# A nanobody against ribosomal protein uL29

Our target is the large ribosomal subunit protein uL29 from Myxococcia: MIAKELRTKDDKELNVLLAEARSKLFDHKIKNGIHQLVDVSQIRKTRREIARIETILRSREIAKASQAEQE

Our starting nanobody, numbered sequentially along its chain, is: QVQLVESGGGLVQAGASLRLSCAASGSISDIYIVGYGWYRQAPGKQRELVAAINGLGERTNYADSVKGRFTISRDRAKNMVYLQMNSLKPEDTAVYYCNFFYYYNLRFKESWGQGTQVTVSS

Here is the predicted structure of the unmutated complex.
């Protein structure tokens, strides 16, 4: 999912997507540890998705903190 | 840093049951926890995965040697992970370690407990 689509989602939706992506990454880690075939491109794709979601959530947290200081 | 403490180990006879618990303490948000595991290490052997459960609790994995006898579960509200061990065999004798997996700041990190001894006699 691209950043433009992710920015249309609220924080609750983004946290759900983040939890799903993190669980997928764990599943790949466990499969690798038991010598199952692991698609490295899917690991990289999942890490990039996590990074995009975290970036959006972090920017929203900074905006909220700036507004709270002005009040 | 999360600190993990295992409990529930002991000496039991073959066929008995034990329930291991793993308590987490420290300062980390549970949103960074991506999964949980129980490992064991018998003397002279390598540490092996026994059971794992992902952070959503939707997927579990078991070693073939314990499948059908052991069940991993977690209580997210209490930051607890459990291993129910039924129909114990002498081959299950080992030090059991719990492990929490984190994905934070673009890195996988793990926290390990000190271990709890399980001894199963004939």
């Amino acid at each position: 999912m691209i950043a433009k689509e992710l920015r249309t989602k609220d924080d609750k939706e983004l946290n759900v997507l983040l939890a799903e992506a993190r669980s997928k990454l764990f599943d790949h880690k466990i499969k690798n540890g038991i010598h199952q075939l692991v698609d490295v491109s899917q690991i990289r794709k999942t890490r990039r998705e996590i990074a995009r979601i975290e970036t959006i959530l972090r920017s929203r947290e900074i905006a909220k903190a700036s507004q709270a200081e002005q009040e | 840093q999360v600190q993990l403490v295992e409990s529930g180990g002991g000496l039991v006879q073959a066929g008995a049951s034990l329930r291991l618990s793993c308590a987490a303490s420290g300062s980390i948000s549970d949103i960074y926890i991506v999964g949980y595991g129980w490992y064991r290490q018998a003397p002279g052997k390598q540490r092996e995965l026994v059971a794992a459960i992902n952070g959503l609790g939707e997927r579990t994995n078991y070693a073939d040697s314990v499948k059908g006898r052991f069940t991993i579960s977690r209580d997210r509200a209490k930051n607890m992970v459990y291993l129910q061990m039924n129909s114990l065999k002498p081959e299950d004798t080992a030090v059991y370690y719990c492990n929490f997996f984190y994905y934070y700041n673009l890195r996988f990190k793990e926290s390990w407990g000190q271990g709890t001894q399980v001894t199963v006699s004939s």

Every structure and binding effect here is computed, and none is measured.

## The CDR loops

We begin with G55N, at a glycine in the binder's CDR2 that makes no lasting contact with the target. With this mutation, predicted binding comes out weaker than for the starting design. The mutant cannot be placed reliably, so I can only suggest that the loop needs a backbone shape that glycine adopts easily.

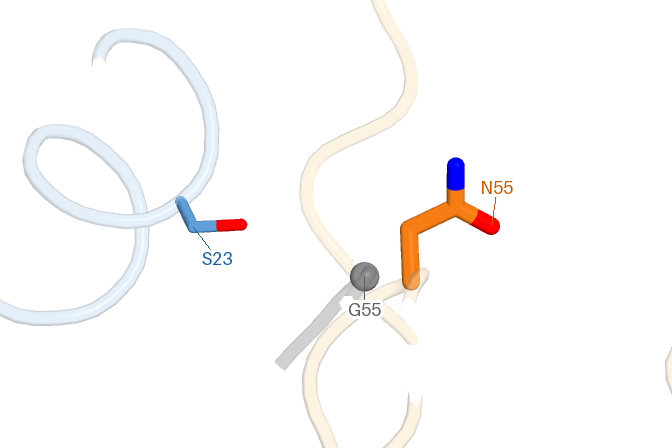
G55N near the target's Ser23, with the old side chain in gray, the new one in orange and target residues in blue. Throughout, dashed lines are the polar contacts of just the one model drawn; the text follows the consensus of the predictions, so the two can differ.

Next we pair I53F with Y103V. The binder's Ile53 grazes the target's Phe26, and Tyr103, in CDR3, grazes the target's Arg22 and Ile50. The pair is worth a look, because it is predicted to impair binding. No convincing pose emerges, and either the added bulk at 53 or the lost ring at 103 could be responsible.

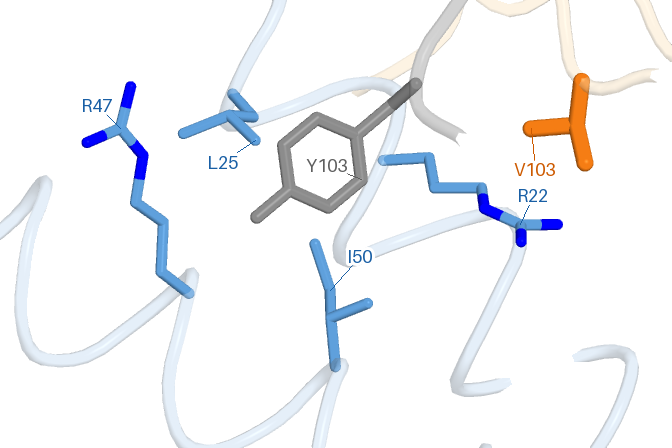
Y103V with the target's Arg22, Leu25, Arg47 and Ile50.

Now take Y36M with Y103F. The binder's Tyr36 only brushes the target's Phe26, while Tyr103 has those same light contacts. The predicted change in binding is an increase, and we carry both mutations forward. Met36 makes no consistent contact, but Phe103 settles against the target's Leu25, Arg47 and Ile50. The binder's framework also picks up the target's Gly33 and His35, while CDR2 loses some packing. A ring without a hydroxyl plausibly suits this largely nonpolar patch, though neither mutation is tested alone.

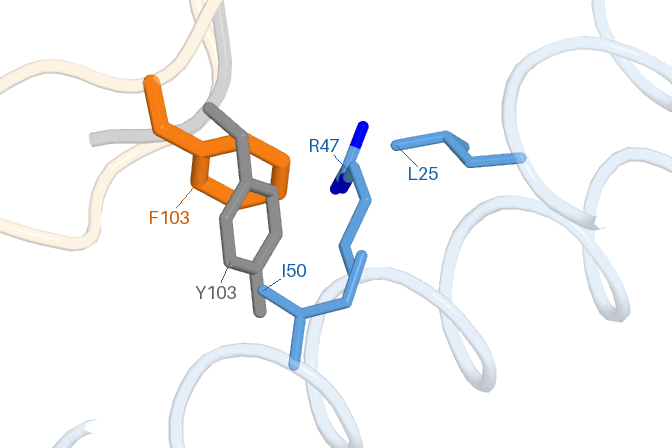
Y103F with the target's Leu25, Arg47 and Ile50.

## Around the target's Ser23, Phe26 and Asp27

R59T replaces a CDR2 arginine that hydrogen-bonds to the target's Ser23, leans on Phe26 and forms a salt bridge with Asp27. On the prediction, I'd call it a heavy loss against the best design so far. The mutant has no dependable pose. Threonine is short and uncharged, and this design may rely on what the arginine can reach.

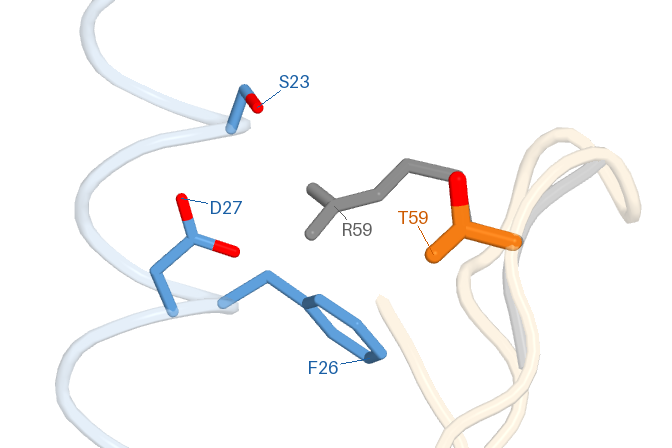
R59T with the target's Ser23, Phe26 and Asp27.

Nearby, N54L changes a binder asparagine that rests against the target's Phe26. Predicted affinity is greatly diminished. We get no trustworthy complex to inspect, but the target's polar Ser23 and Asp27 are close, and a small amide may suit them better than leucine does.

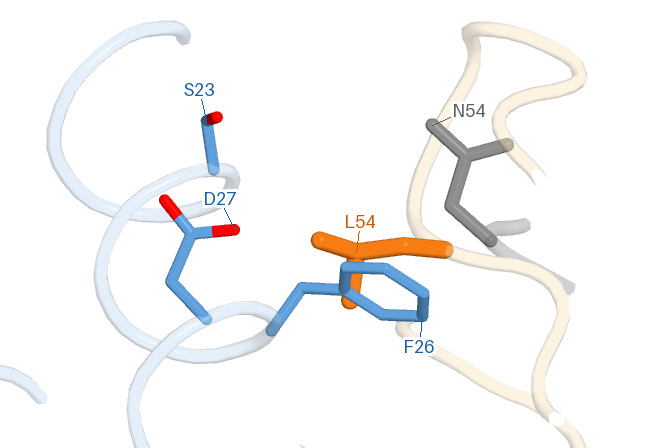
N54L with the target's Ser23, Phe26 and Asp27.

Then come A52S and L106A together. The binder's Ala52 sits against the target's Phe26, and Leu106 against its Glu54. With these mutations, modelled binding comes out far weaker than for the best design so far. The pose is unresolved. A hydroxyl beside an aromatic ring may be unwelcome, but I can't separate that from shortening the leucine.

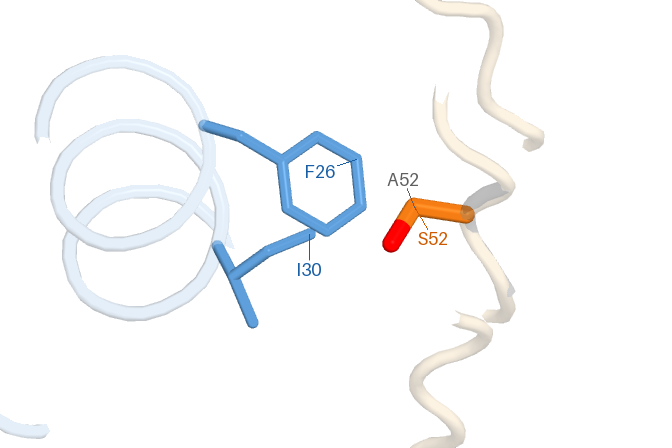
A52S with the target's Phe26 and Ile30.

## CDR3 and the target's Arg47

F108E puts a charge where the binder's Phe108 lies against the target's Leu25 and Arg47. This one deserves a look, because it is predicted to improve binding, and we keep it. Glu108 gives up Leu25 but forms a salt bridge with Arg47, and that charge pairing is a likely reason. The whole pose also shifts. The framework lets go of the target's Gly33 and His35, while the binder's Val34 meets Arg22, Ala52 regains Ile30, and Asn54 hydrogen-bonds to the backbone of Ser23.

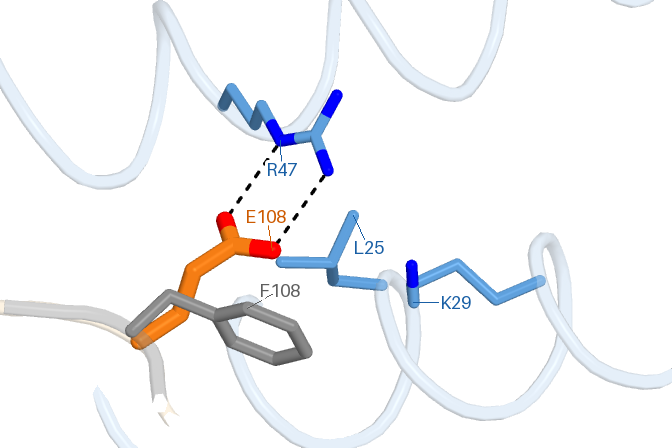
F108E with the target's Leu25, Lys29 and Arg47.

The next mutant combines R59Y, F103L, E108Y and E110Y. On the target, Arg59 holds Ser23 and Asp27, Phe103 contacts Arg22 and Ile50, Glu108 pairs with Arg47, and Glu110 skims Lys29. The computed change in binding is a large decrease, and no reliable pose remains. Removing the charged partners of Asp27 and Arg47 together could explain it, but no single mutation can take the blame.

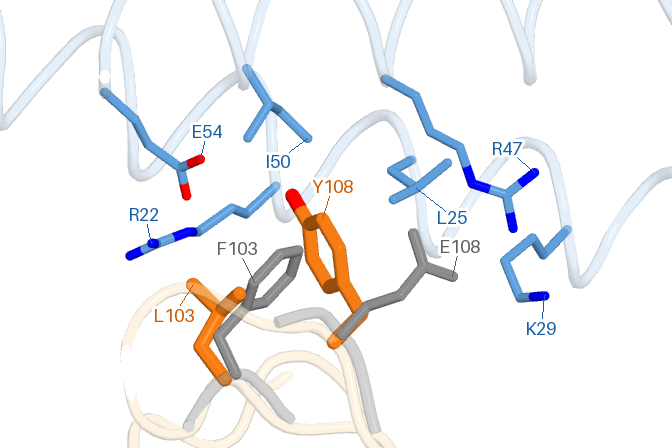
E108Y and F103L with the target's Arg22, Leu25, Lys29, Arg47, Ile50 and Glu54.

What about L106D, at the binder leucine that lies against the target's Glu54? I'd call it a big loser for predicted binding. Yet Asp106 gains a salt bridge and a backbone hydrogen bond with the target's Arg47. The pose moves, and the binder's Tyr32 and Val34 leave Arg22, while Asn54 loses the backbone of Ser23. Other contacts form, including some with the target's Leu25, but they apparently do not repay the rearrangement.

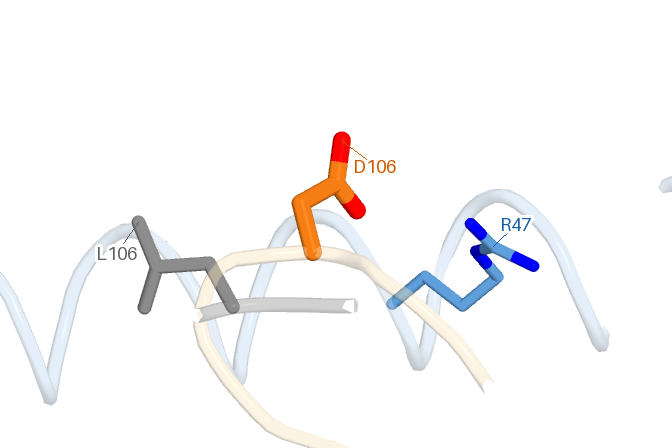
L106D with the target's Arg47.

Now we try N54Y and E108Y. The binder's Asn54 hydrogen-bonds to the target's Ser23 and Asp27 and touches Phe26, while Glu108 pairs with Arg47. Predicted affinity falls far below that of the best design so far. Tyr54 lies across the target's Ser23, Phe26 and Ile30 and still bonds to Asp27, but its hydrogen bonds to Ser23 are gone. Tyr108 trades the salt bridge for contact with Leu25. My reading is that the added ring surface cannot replace those polar interactions.

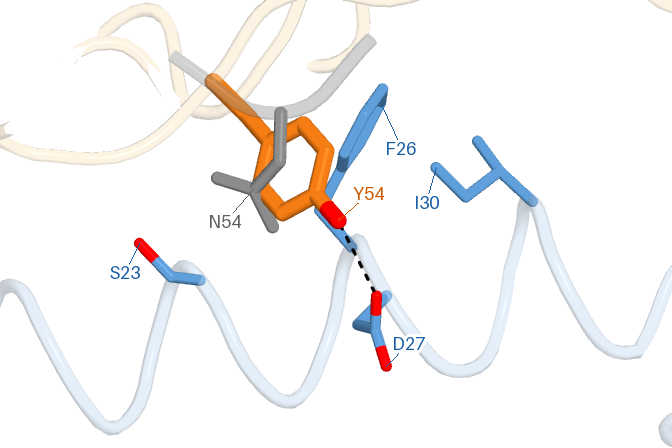
N54Y with the target's Ser23, Phe26, Asp27 and Ile30.

Further along CDR3 we have F101P and E110Q. The binder's Phe101 nestles among the target's Leu25, Phe26 and Lys29, and Glu110 only just reaches Lys29. With this pair, binding is predicted to be much weaker. There is no credible pose. I suspect the proline, which removes a well-placed ring and constrains the backbone, although the two mutations are not separated.

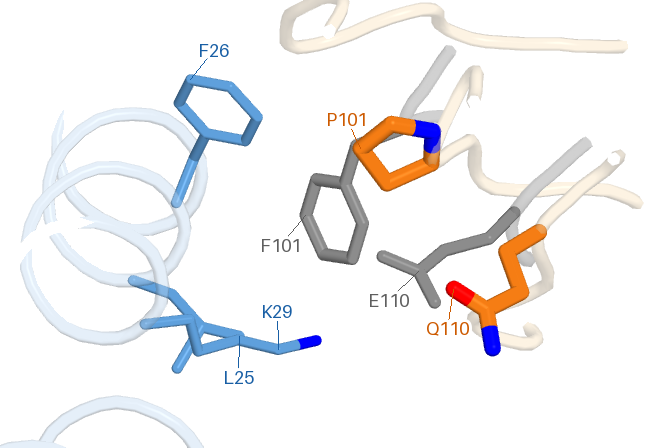
F101P and E110Q with the target's Leu25, Phe26 and Lys29.

## CDR1, CDR2 and the target helix they face

E58G removes a CDR2 side chain that has no regular partner on the target. It is worth a look, because it hardly moves predicted binding, and the best design so far stays as it is. Gly58 makes no lasting contact either, so this side chain seems dispensable.

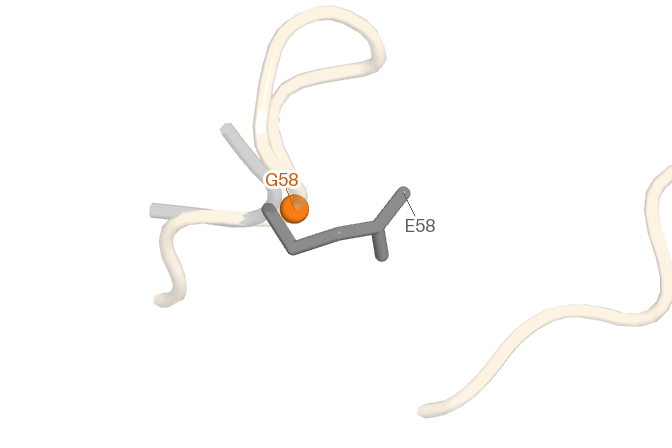
E58G, with no target residue close enough to be drawn.

Next are Y32W and R59N. The binder's Tyr32 rests on the target's Arg22, and Arg59 engages its Ser23 and Asp27. The predicted change in binding is a steep drop. Trp32 contacts the target's Ala19 instead, and Asn59 keeps a hydrogen bond to Asp27 without the charge pairing. The binder's Asn54 also loses its bonds to Ser23, and Leu56 loses Glu20. The cost may lie in this wider loosening along the helix.

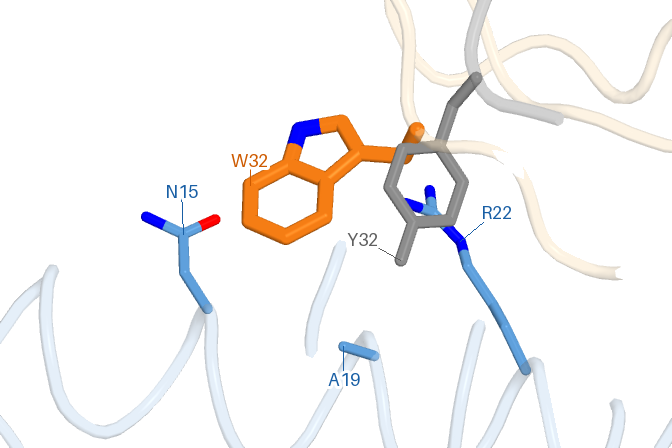
Y32W with the target's Asn15, Ala19 and Arg22.

Consider N54V, R59S, F101D and L106I together. On the target, Asn54 and Arg59 bond to Ser23 and Asp27, Asn54 also touches Phe26, Phe101 meets Leu25, Phe26 and Lys29, and Leu106 meets Glu54. I'd call this mutant a severe loss in computed binding. It cannot be positioned with confidence. Stripping out polar contacts while putting a charge into a nonpolar patch offers several possible causes.

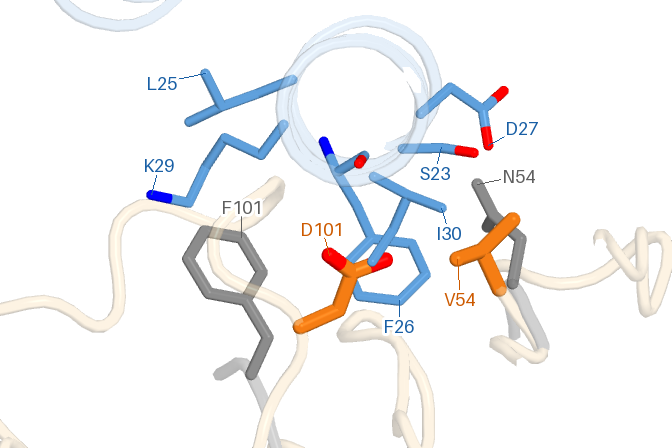
N54V and F101D with the target's Ser23, Leu25, Phe26, Asp27, Lys29 and Ile30.

Another mutant carries G35Q, L56I, F101P and F103L. The binder's Gly35 grazes the target's Phe26, Leu56 lies along Glu20 and Ser23, and the two phenylalanines cover Arg22, Leu25, Phe26, Lys29 and Ile50 between them. Expected affinity is sharply reduced, and the placement is uncertain. Losing both rings probably hollows out the nonpolar centre, though the other mutations may contribute.

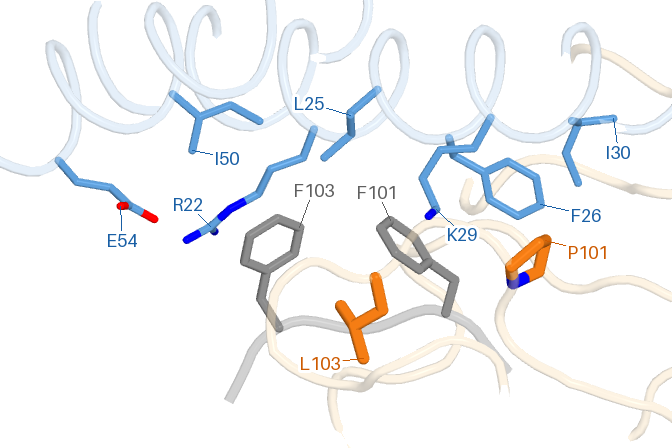
F103L and F101P with the target's Arg22, Leu25, Phe26, Lys29, Ile30, Ile50 and Glu54.

## The rim of the site and the target's Ile30

Now we combine D30G, E58G, N105G and L106S. Of these binder residues, only Leu106 has a consistent partner, the target's Glu54. Predicted binding comes out stronger than for the best design so far, and all four mutations go forward. Gly105 makes a backbone hydrogen bond to the target's Arg22, Ser106 just brushes Glu54, and the other new glycines stay out of contact. The binder's Arg59 loses its bond to Ser23. Smaller residues may let CDR3 approach Arg22 more closely, but only E58G has been tried alone, and it was neutral.

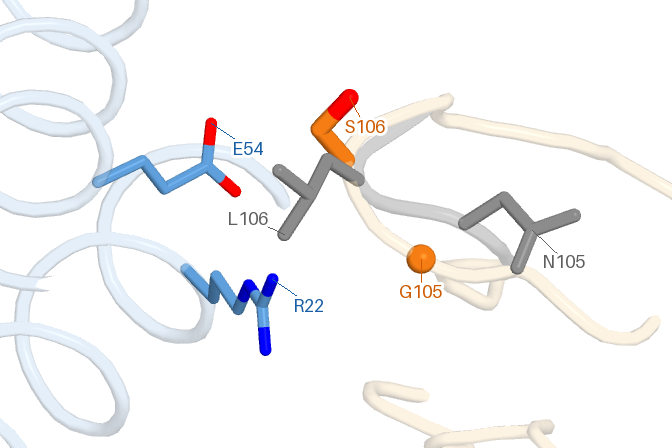
L106S and N105G with the target's Arg22 and Glu54.

Then we have G35Y, A52I, N61M and S106H. The binder's Gly35 and Ser106 lightly touch the target's Phe26 and Glu54 respectively, Ala52 sits against Phe26 and Ile30, and Asn61 against Ile30. The set merits a look, because it is predicted to impair binding badly. No firm pose is found. Each replacement is larger than the original, so crowding is a reasonable guess.

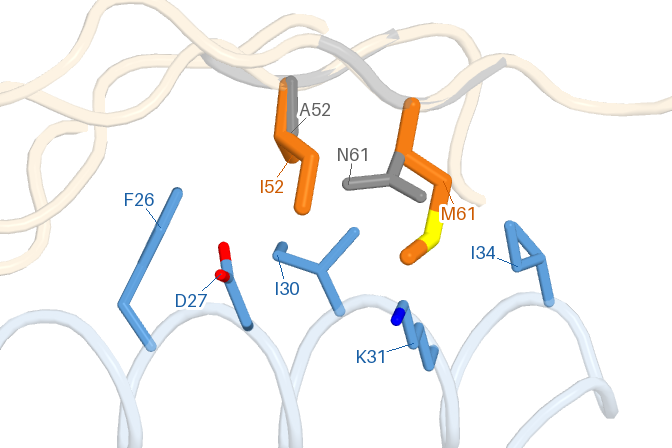
A52I and N61M with the target's Phe26, Asp27, Ile30, Lys31 and Ile34.

We can also pair A52I with Y32A, changing the binder alanine that meets the target's Phe26 and Ile30 and the tyrosine that covers its Arg22. The modelled change in binding is a decrease. Ala32 hardly reaches Arg22. Ile52 keeps both partners, but the binder's Leu49 and Asn61 lose Ile30, and Asn54 loses the backbone of Ser23, though Ser106 draws closer to Glu54. Isoleucine may push its neighbours away, and the missing ring may cost something too.

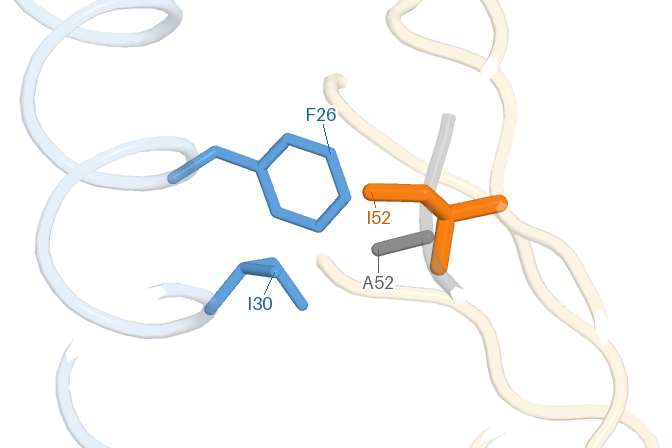
A52I with the target's Phe26 and Ile30.

We return to R59T, in a design where the binder's Arg59 has only its salt bridge with the target's Asp27. I'd call it neutral for predicted binding, and we leave the arginine in place. Thr59 has no lasting contact with the target. The same mutation was very costly earlier, when arginine also reached Ser23 and Phe26, so its importance seems to depend on the rest of the design.

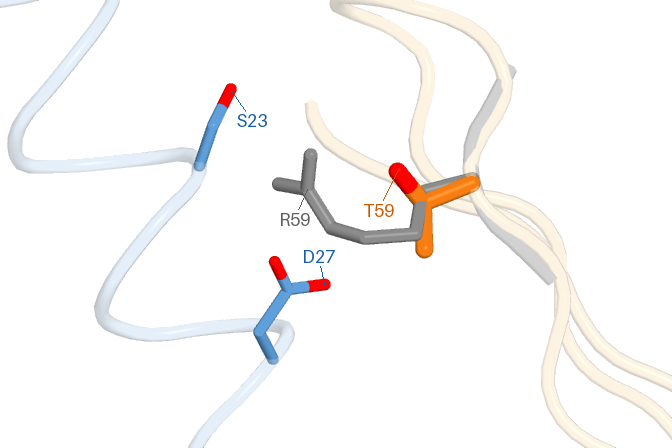
R59T with the target's Ser23 and Asp27.

## What this target wants

The best design overall carries D30G, Y36M, E58G, Y103F, N105G, L106S and F108E. It is predicted to bind far better than the starting nanobody, with moderate confidence in the modelled interface.

Its sequence is: QVQLVESGGGLVQAGASLRLSCAASGSISGIYIVGMGWYRQAPGKQRELVAAINGLGGRTNYADSVKGRFTISRDRAKNMVYLQMNSLKPEDTAVYYCNFFYFYGSREKESWGQGTQVTVSS

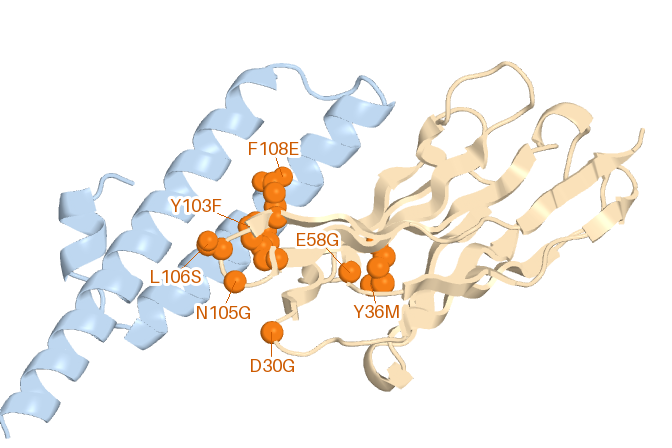
The final complex, with the target in pale blue, the binder in pale orange and side chains that differ from the start as orange spheres.

The predictions favor a nonpolar centre on the target's Leu25, Phe26, Ile30 and Ile50. The binder covers it with phenylalanines at 101 and 103, supported by Val34, a small Ala52, Asn61 and the framework's Leu49, which also reaches the target's Ile34.

Around that centre, they favor well-matched polar partners: asparagine at binder position 54 for the target's Ser23 and Asp27, and glutamate at 108 for its Arg47. The binder's Tyr32 and the backbone of Gly105 hold the target's Arg22, and Leu56 lies along Glu20 and Ser23. The binder's Arg59 pairs with Asp27, though the final design tolerates threonine there.

The predictions argue against replacing the binder's Gly55 with asparagine or its Asn54 with a hydrophobic residue. Mutants that enlarge positions 35 or 52, or remove the rings at 32, 101 or 103, also fare poorly, although those changes always come in combinations. And as aspartate at 106 suggests, avoid chasing an extra salt bridge when it pulls the rest of the interface out of place.